# Mutating a minibinder against a DUF1805 protein

An arginine on one of the target's strands stood out in this site, pairing with binder aspartates beside a broad hydrophobic surface. The target was a DUF1805 domain-containing protein from Methanosarcinaceae, and the binder was a helical minibinder of 89 residues.

Target sequence: MIFETLEIDGKMFDAYSISLKPAPFLLIRSADKSFLACGFLDIAAADNLNACAAKVKGVKTFDDMLKAEVIAVTKEAEAKGVKVGMTGKEALLKF

Starting binder: MSRKEAIKIKKELKDMLDKVEDKDDIKKVLEKQLAFLETVKEEDPEIKEFIPKGKAILNAPIGKLLLAMATALDHADQMLQKYIAQENN

A model of the two together, with the target as the first chain:
Amino acid sequence: MIFETLEIDGKMFDAYSISLKPAPFLLIRSADKSFLACGFLDIAAADNLNACAAKVKGVKTFDDMLKAEVIAVTKEAEAKGVKVGMTGKEALLKF
Amino acid sequence: MSRKEAIKIKKELKDMLDKVEDKDDIKKVLEKQLAFLETVKEEDPEIKEFIPKGKAILNAPIGKLLLAMATALDHADQMLQKYIAQENN
């Protein structure tokens, strides 16, 4: 596991990379436990649990996560203004 | 739980996560997280509510399994950090 603390526009995030075949599972978590995750995550299951979450795909690094397009959001993330088509960075800043 | 025990469990979970390669390894991490959460479940009703949900999905596809592991990670970190912050234990 790789763990990093990320600062984005004065906000602090915890980033996790867990080795899996064929690509890592990537997670970036905000202070209030909202999170951005890579394509391994079951976003429909997260939504059913009322998680505040967004999903990107095609990413291998934390920097990829920030630049990638959000392809799915939960209802709680949408309520915070996160939308499909945003960058991962834009989504994290709305958490 | 003592500070010393909490530091040990945190290191064990980190060591397991460092060795993850596949779904079976993720399942083992979640099982270890759930075992810890059982010992502290009376301290947080959200933890107590989560435990049966986490157990029910131990054999689920990797996307649900990773969601459960991420949730358990959050609960486990909060509780372990609480005990690690204790002095004189």

All structures and mutational effects were computed, and none was measured experimentally. Each mutant was built on and compared with the best design so far, called the reference.

## Mutant 1

With tyrosine in place of the binder's Val20, predicted binding was reduced. This loop valine had rested against target Ile18 and Leu20, whereas the mutant could not be placed reliably. An aromatic ring was probably too bulky for a spot that accommodated a small branched side chain. Valine stayed.

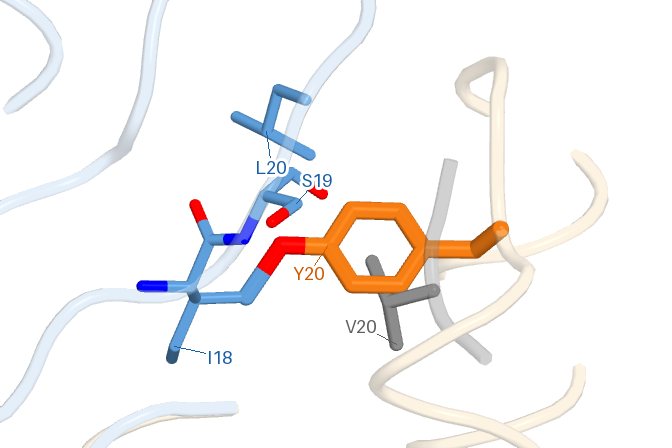
Tyrosine (new, orange) in place of binder Val20 (old, gray), with target Ile18, Ser19 and Leu20 (blue). Dashes in these pictures mark polar contacts in a single prediction; the text follows the consensus of the predictions, so the two can differ.

## Mutant 2

Alanine in place of Gln78, on binder helix 4, left predicted binding essentially unchanged. The glutamine had only grazed target Lys33, and alanine made no lasting contact, so there was apparently little to lose. The reference kept glutamine.

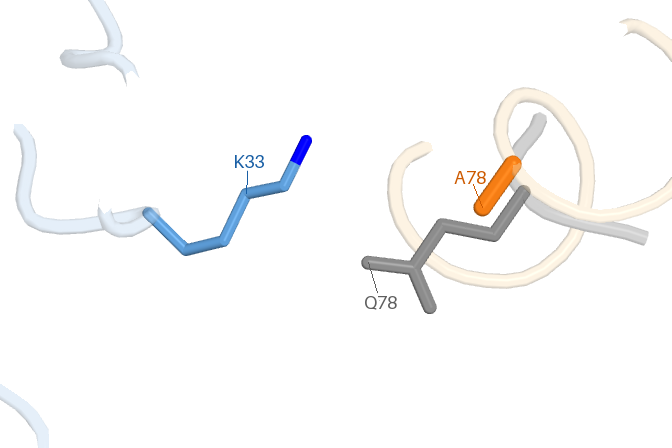
Alanine in place of binder Gln78, with target Lys33.

## Mutant 3

A binder with glutamine in place of Leu17 and glutamate in place of Ala70 came out far behind in the prediction. Leu17, on helix 1, had covered target Met1 and Ile18, while Ala70, on helix 4, had brushed target Leu27 and Arg29. No dependable arrangement emerged for the mutant. Burying polar groups may have been costly, though neither mutation was tested alone. Both were dropped.

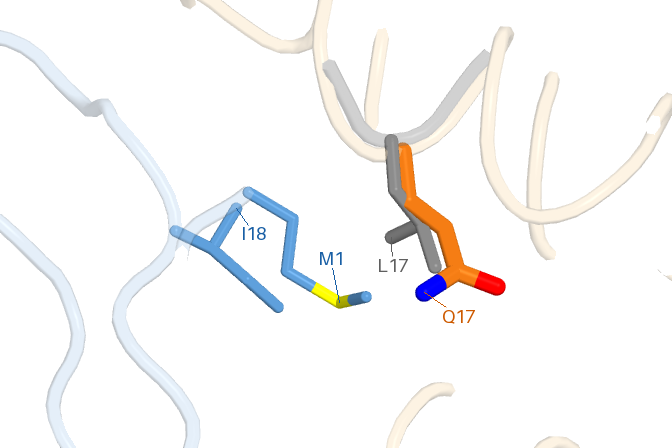
Glutamine in place of binder Leu17, overlaid on the reference pose, with target Met1 and Ile18.

## Mutant 4

Valine in place of Leu66, on binder helix 4, made a poorer predicted binder. Leucine had nestled among target Leu20, Phe25 and Phe40, and the mutant's position was uncertain. Valine is also hydrophobic, but it is shorter and less suited to helices, so it may have filled this patch less well. Leucine was retained.

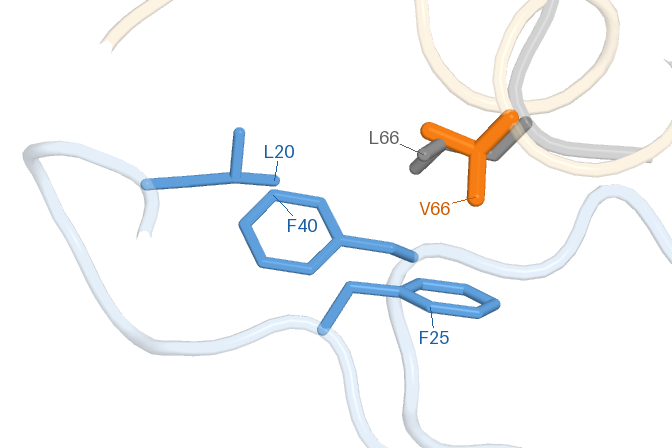
Valine in place of binder Leu66, with target Leu20, Phe25 and Phe40.

## Mutant 5

Tryptophan in place of Ile62, also on binder helix 4, was predicted to destabilize the complex. Isoleucine had made only glancing contact with target Leu20, and the tryptophan's contacts could not be established. Light contact perhaps did not mean spare room for a large ring. The mutation was discarded.

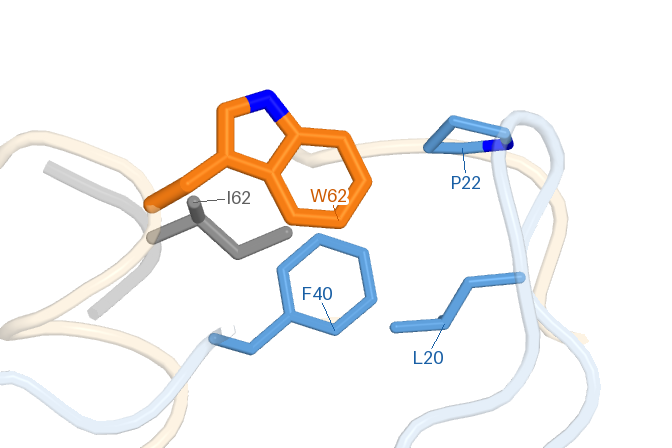
Tryptophan in place of binder Ile62, with target Leu20, Pro22 and Phe40.

## Mutant 6

With methionine in place of Leu73, on binder helix 4, predicted binding was improved. Both side chains lay against target Tyr16, so no new partner explained the gain. Methionine's flexible, sulfur-containing chain may have fitted the aromatic ring more closely. This mutant became the reference.

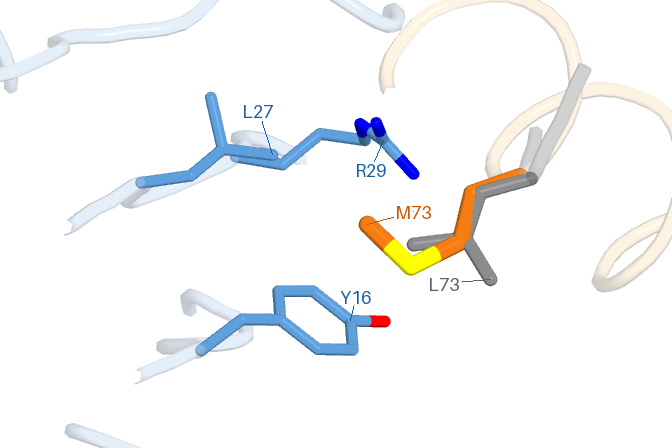
Methionine in place of binder Leu73, with target Tyr16, Leu27 and Arg29.

## Mutant 7

Leucine in place of Lys64 and valine in place of Gln78, both on binder helix 4, gave a much poorer predicted binder. Lys64 had leaned on target Asp42 and Ala45, and in this reference Gln78 hydrogen-bonded to target Lys33. The mutant lacked a trustworthy pose. Losing the positive charge beside the aspartate, the hydrogen bond, or both could account for the result. Neither mutation was kept.

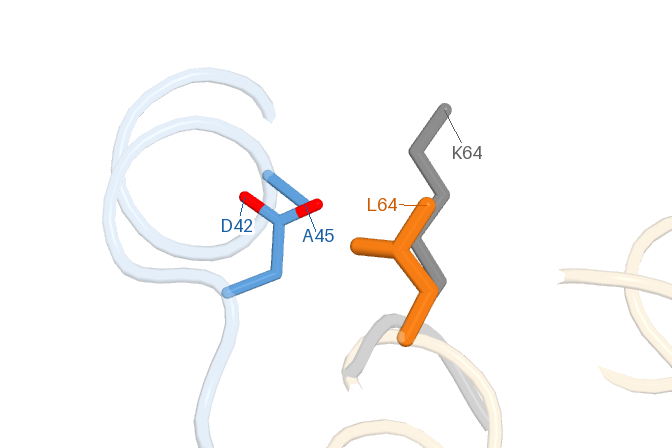
Leucine in place of binder Lys64, overlaid on the reference pose, with target Asp42 and Ala45.

## Mutant 8

Leucine in place of Ile57, on binder helix 3, came out ahead in the prediction. Neither residue touched the target consistently, so direct contacts did not explain this. Leucine may have suited the helix or the binder's internal packing better. The mutation was carried forward alongside Met73.

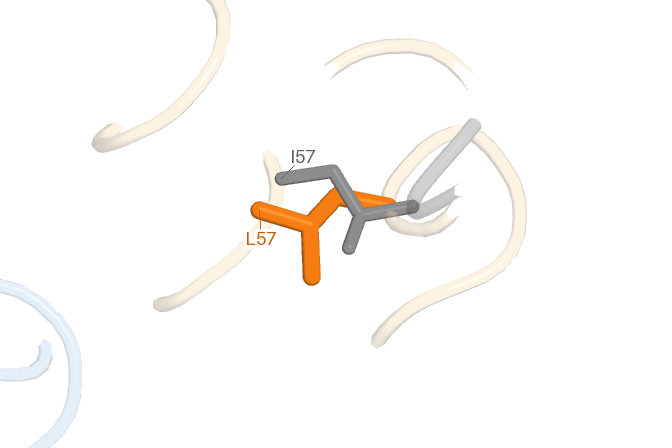
Leucine in place of binder Ile57, with no target residue near enough to show.

## Mutant 9

Glutamate in place of Lys64 and tryptophan in place of Leu67, on binder helix 4, were predicted to destabilize the complex severely. Lys64 had adjoined target Asp42 and Ala45, and Leu67 had sat against target Leu41, Ala45, Ala46 and Leu49. The new contacts were unresolved. Repulsion between acids and crowding by the ring were both plausible but could not be separated. The reference stood.

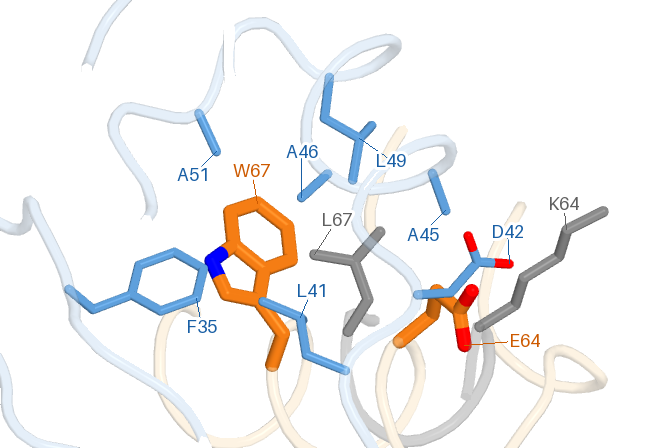
Tryptophan and glutamate in place of binder Leu67 and Lys64, with target Leu41, Asp42, Ala45, Ala46 and Leu49.

## Mutant 10

Glutamine in place of the binder's Leu67 sharply reduced predicted binding. Leucine's packing against target Leu41, Ala45, Ala46 and Leu49 gave way to an ill-defined complex. Because glutamine is similar in size, polarity was the likelier problem: these hydrocarbon side chains offer an amide no hydrogen bonds. The mutation was set aside.

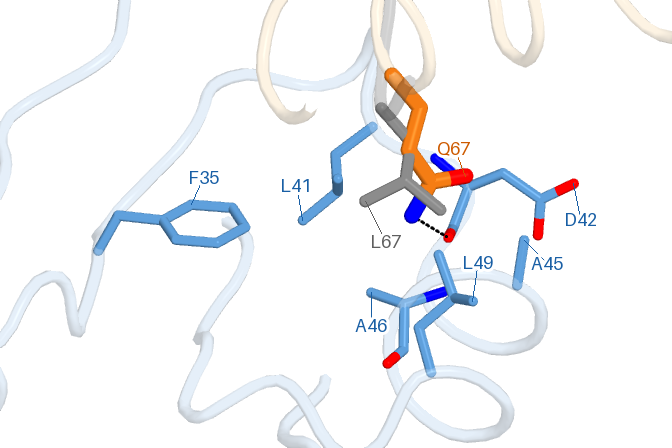
Glutamine in place of binder Leu67, with target Leu41, Ala45, Ala46 and Leu49.

## Mutant 11

With serine in place of Met73, the binder fell far behind in the prediction. Methionine had met target Tyr16, whereas the mutant found no convincing placement. Small, polar serine presumably could not supply the nonpolar surface that either leucine or methionine had offered. Methionine remained.

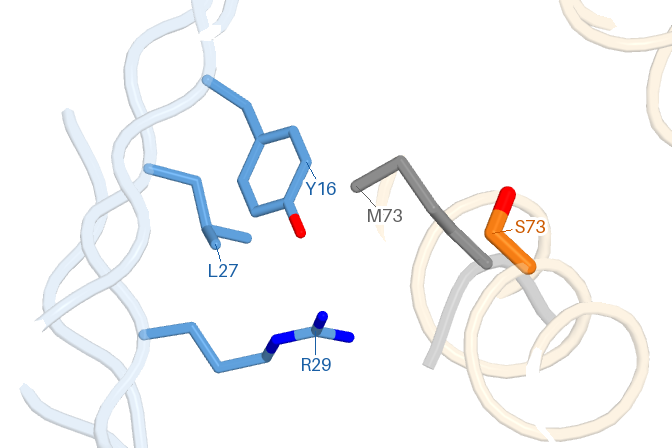
Serine in place of binder Met73, with target Tyr16, Leu27 and Arg29.

## Mutant 12

Tyrosine in place of the binder's Ile62 produced a far poorer predicted binder. Isoleucine had skimmed target Phe40 in this reference, while tyrosine settled against target Leu20, so the contacts alone did not explain the loss. Taken with the tryptophan result, it suggested that large aromatic rings here disturbed the surrounding fit. Isoleucine was kept.

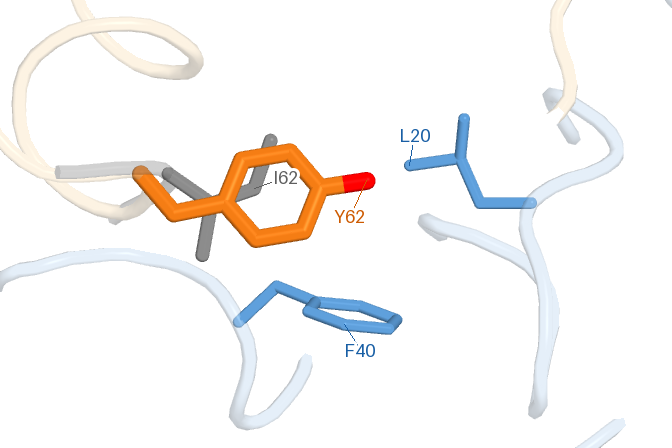
Tyrosine in place of binder Ile62, with target Leu20 and Phe40.

## Mutant 13

Asparagine in place of Lys23 and tyrosine in place of Ile26, on binder helix 2, greatly reduced predicted binding. Lys23 had no persistent target partner, while Ile26 had pressed against target Leu20. The mutant's orientation was unclear. Crowding by tyrosine seemed plausible, although asparagine could also have weakened the helix. Both mutations were rejected.

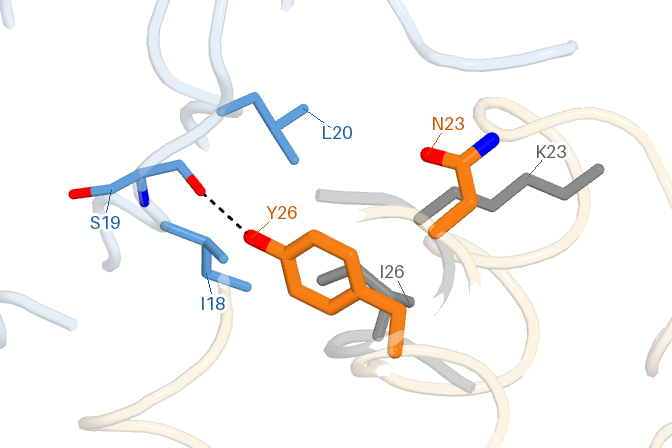
Tyrosine and asparagine in place of binder Ile26 and Lys23, with target Ile18, Ser19 and Leu20.

## Mutant 14

Methionine in place of the binder's Ile26 was predicted to destabilize the complex strongly. Isoleucine had contacted target Leu20, but no reliable contacts could be assigned to methionine. Hydrophobicity alone seemed insufficient here, and a need for a compact, branched shape would fit the tyrosine mutant too. The reference was unchanged.

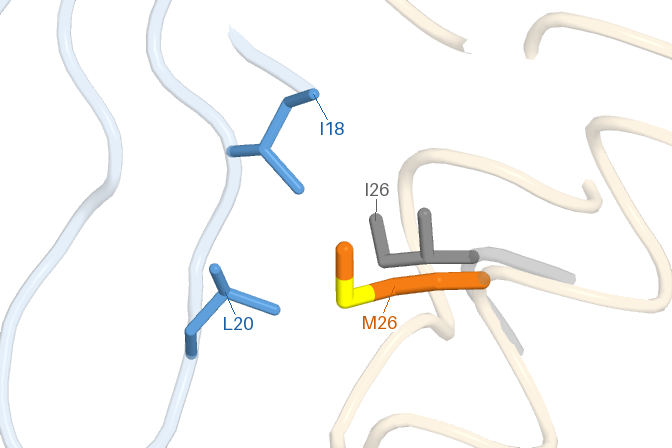
Methionine in place of binder Ile26, with target Ile18 and Leu20.

## Mutant 15

Tyrosine in place of the binder's Lys64 came out far behind in the prediction. Lysine had lain along target Asp42 and Ala45, and without it the pose was doubtful. Every replacement tried here removed a positive charge near that aspartate, suggesting an electrostatic role even though no salt bridge was seen. Lysine stayed.

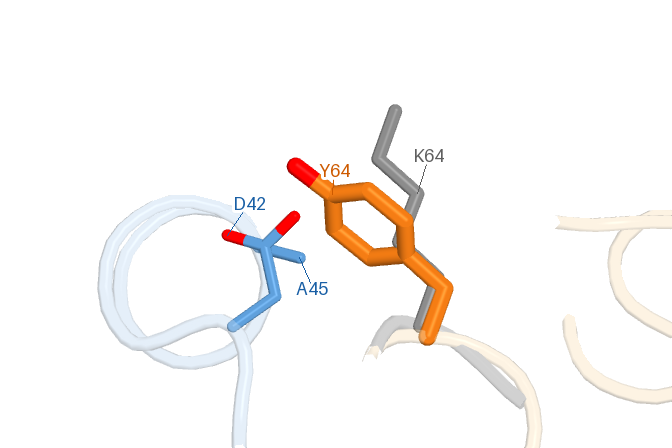
Tyrosine in place of binder Lys64, overlaid on the reference pose, with target Asp42 and Ala45.

## Mutant 16

With phenylalanine in place of both Leu66 and Leu67 of the binder, predicted binding dropped steeply. The former had engaged target Leu20, Phe25 and Phe40, and the latter target Leu41, Ala45, Ala46 and Leu49. The mutant could not be positioned with confidence. Either rigid ring, or the pair, may have overfilled the interface. Neither was adopted.

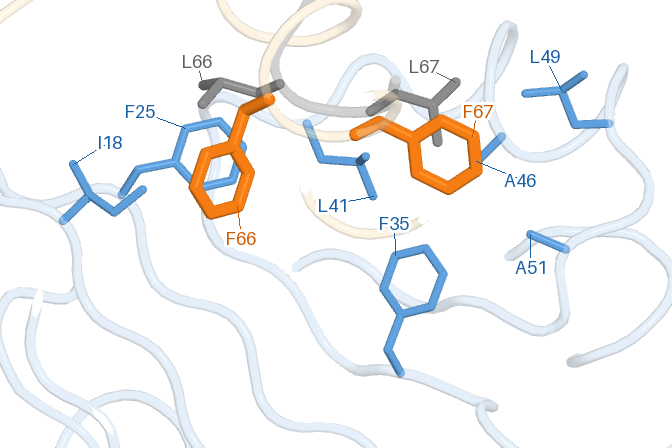
Phenylalanine in place of binder Leu66 and Leu67, with target Ile18, Phe25, Phe35, Leu41 and Leu49.

## Mutant 17

Alanine in place of Leu67 and glutamate in place of Asp74, on binder helix 4, were predicted to stabilize the complex greatly. Ala67 kept leucine's contacts with target Leu41, Ala45 and Ala46 but no longer reached Leu49. Asp74 had packed against and formed salt bridges with target Arg29 and Lys33. Glu74 kept the Arg29 bridge and lay against target Lys33 and Phe35.

Elsewhere, binder Phe50 now met target Leu49, and binder Glu46 formed a salt bridge with target Lys33. Binder Asp18 exchanged its hydrogen bond to the backbone of target Met1 for packing on that residue. Binder Met69 and Met73 lost contact with target Ile18 and Tyr16, respectively. The smaller alanine may have let helix 3 approach while the longer glutamate preserved the link to the arginine, but neither mutation could be credited alone. Both were kept.

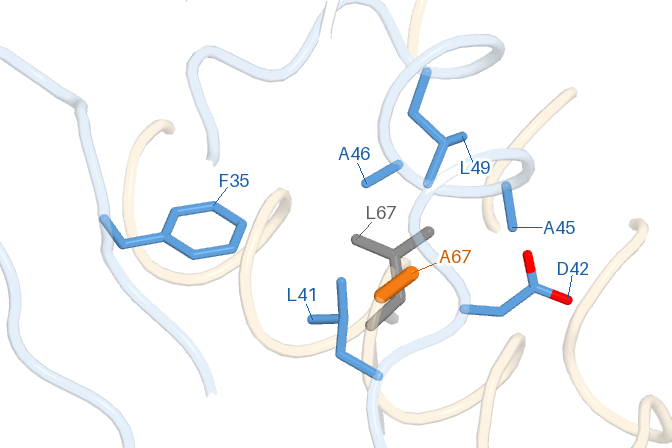
Alanine in place of binder Leu67, with target Leu41, Ala45, Ala46 and Leu49.

## What the predictions favored

Mutant 17 was the best design overall and a far better predicted binder than the start, from which it differed by Leu57, Ala67, Met73 and Glu74.

Final binder: MSRKEAIKIKKELKDMLDKVEDKDDIKKVLEKQLAFLETVKEEDPEIKEFIPKGKALLNAPIGKLLAAMATAMEHADQMLQKYIAQENN

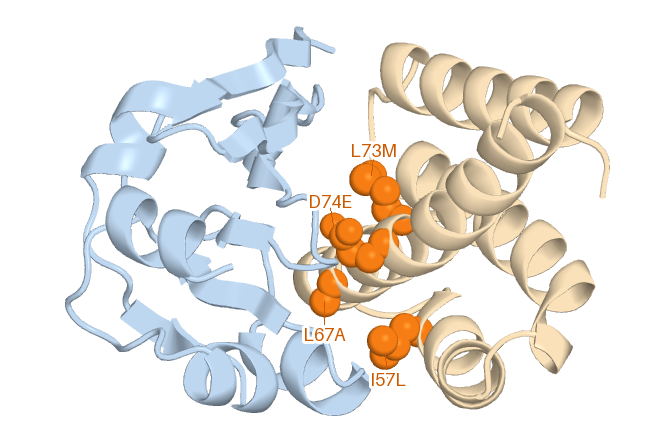
The final complex, with the target pale blue, the binder pale orange and side chains that differ from the start as orange spheres.

Binder helix 4 carried most of the modelled interface. The predictions favored leucine at position 66, against target Leu20, Phe25 and Phe40, and a nonpolar side chain of modest size at 67, against target Leu41, Ala45 and Ala46. Alanine there did best, in combination with glutamate at 74. Methionine was preferred at 73, where it finally rested on target Leu27 and Arg29.

Polar contacts flanked this core. Binder Glu74 and Asp77 paired with target Arg29, while lysine was favored at binder position 64, next to a backbone hydrogen bond between binder Gly63 and target Asp42. Helix 3 added support, with binder Glu46 reaching target Lys33 and binder Phe50 and Leu57 covering target Leu49. Around target Leu20, the compact, branched Val20 and Ile26 of the binder fared best.

The predictions disfavored aromatic rings at binder positions 20, 62 and 64, polar residues at 67 and 73, valine at 66 and methionine at 26. Rings at 26, 66 and 67 also fared poorly, though they were tested only in double mutants. Overall, the models favored closely fitted nonpolar side chains, bordered by complementary charges, over added bulk.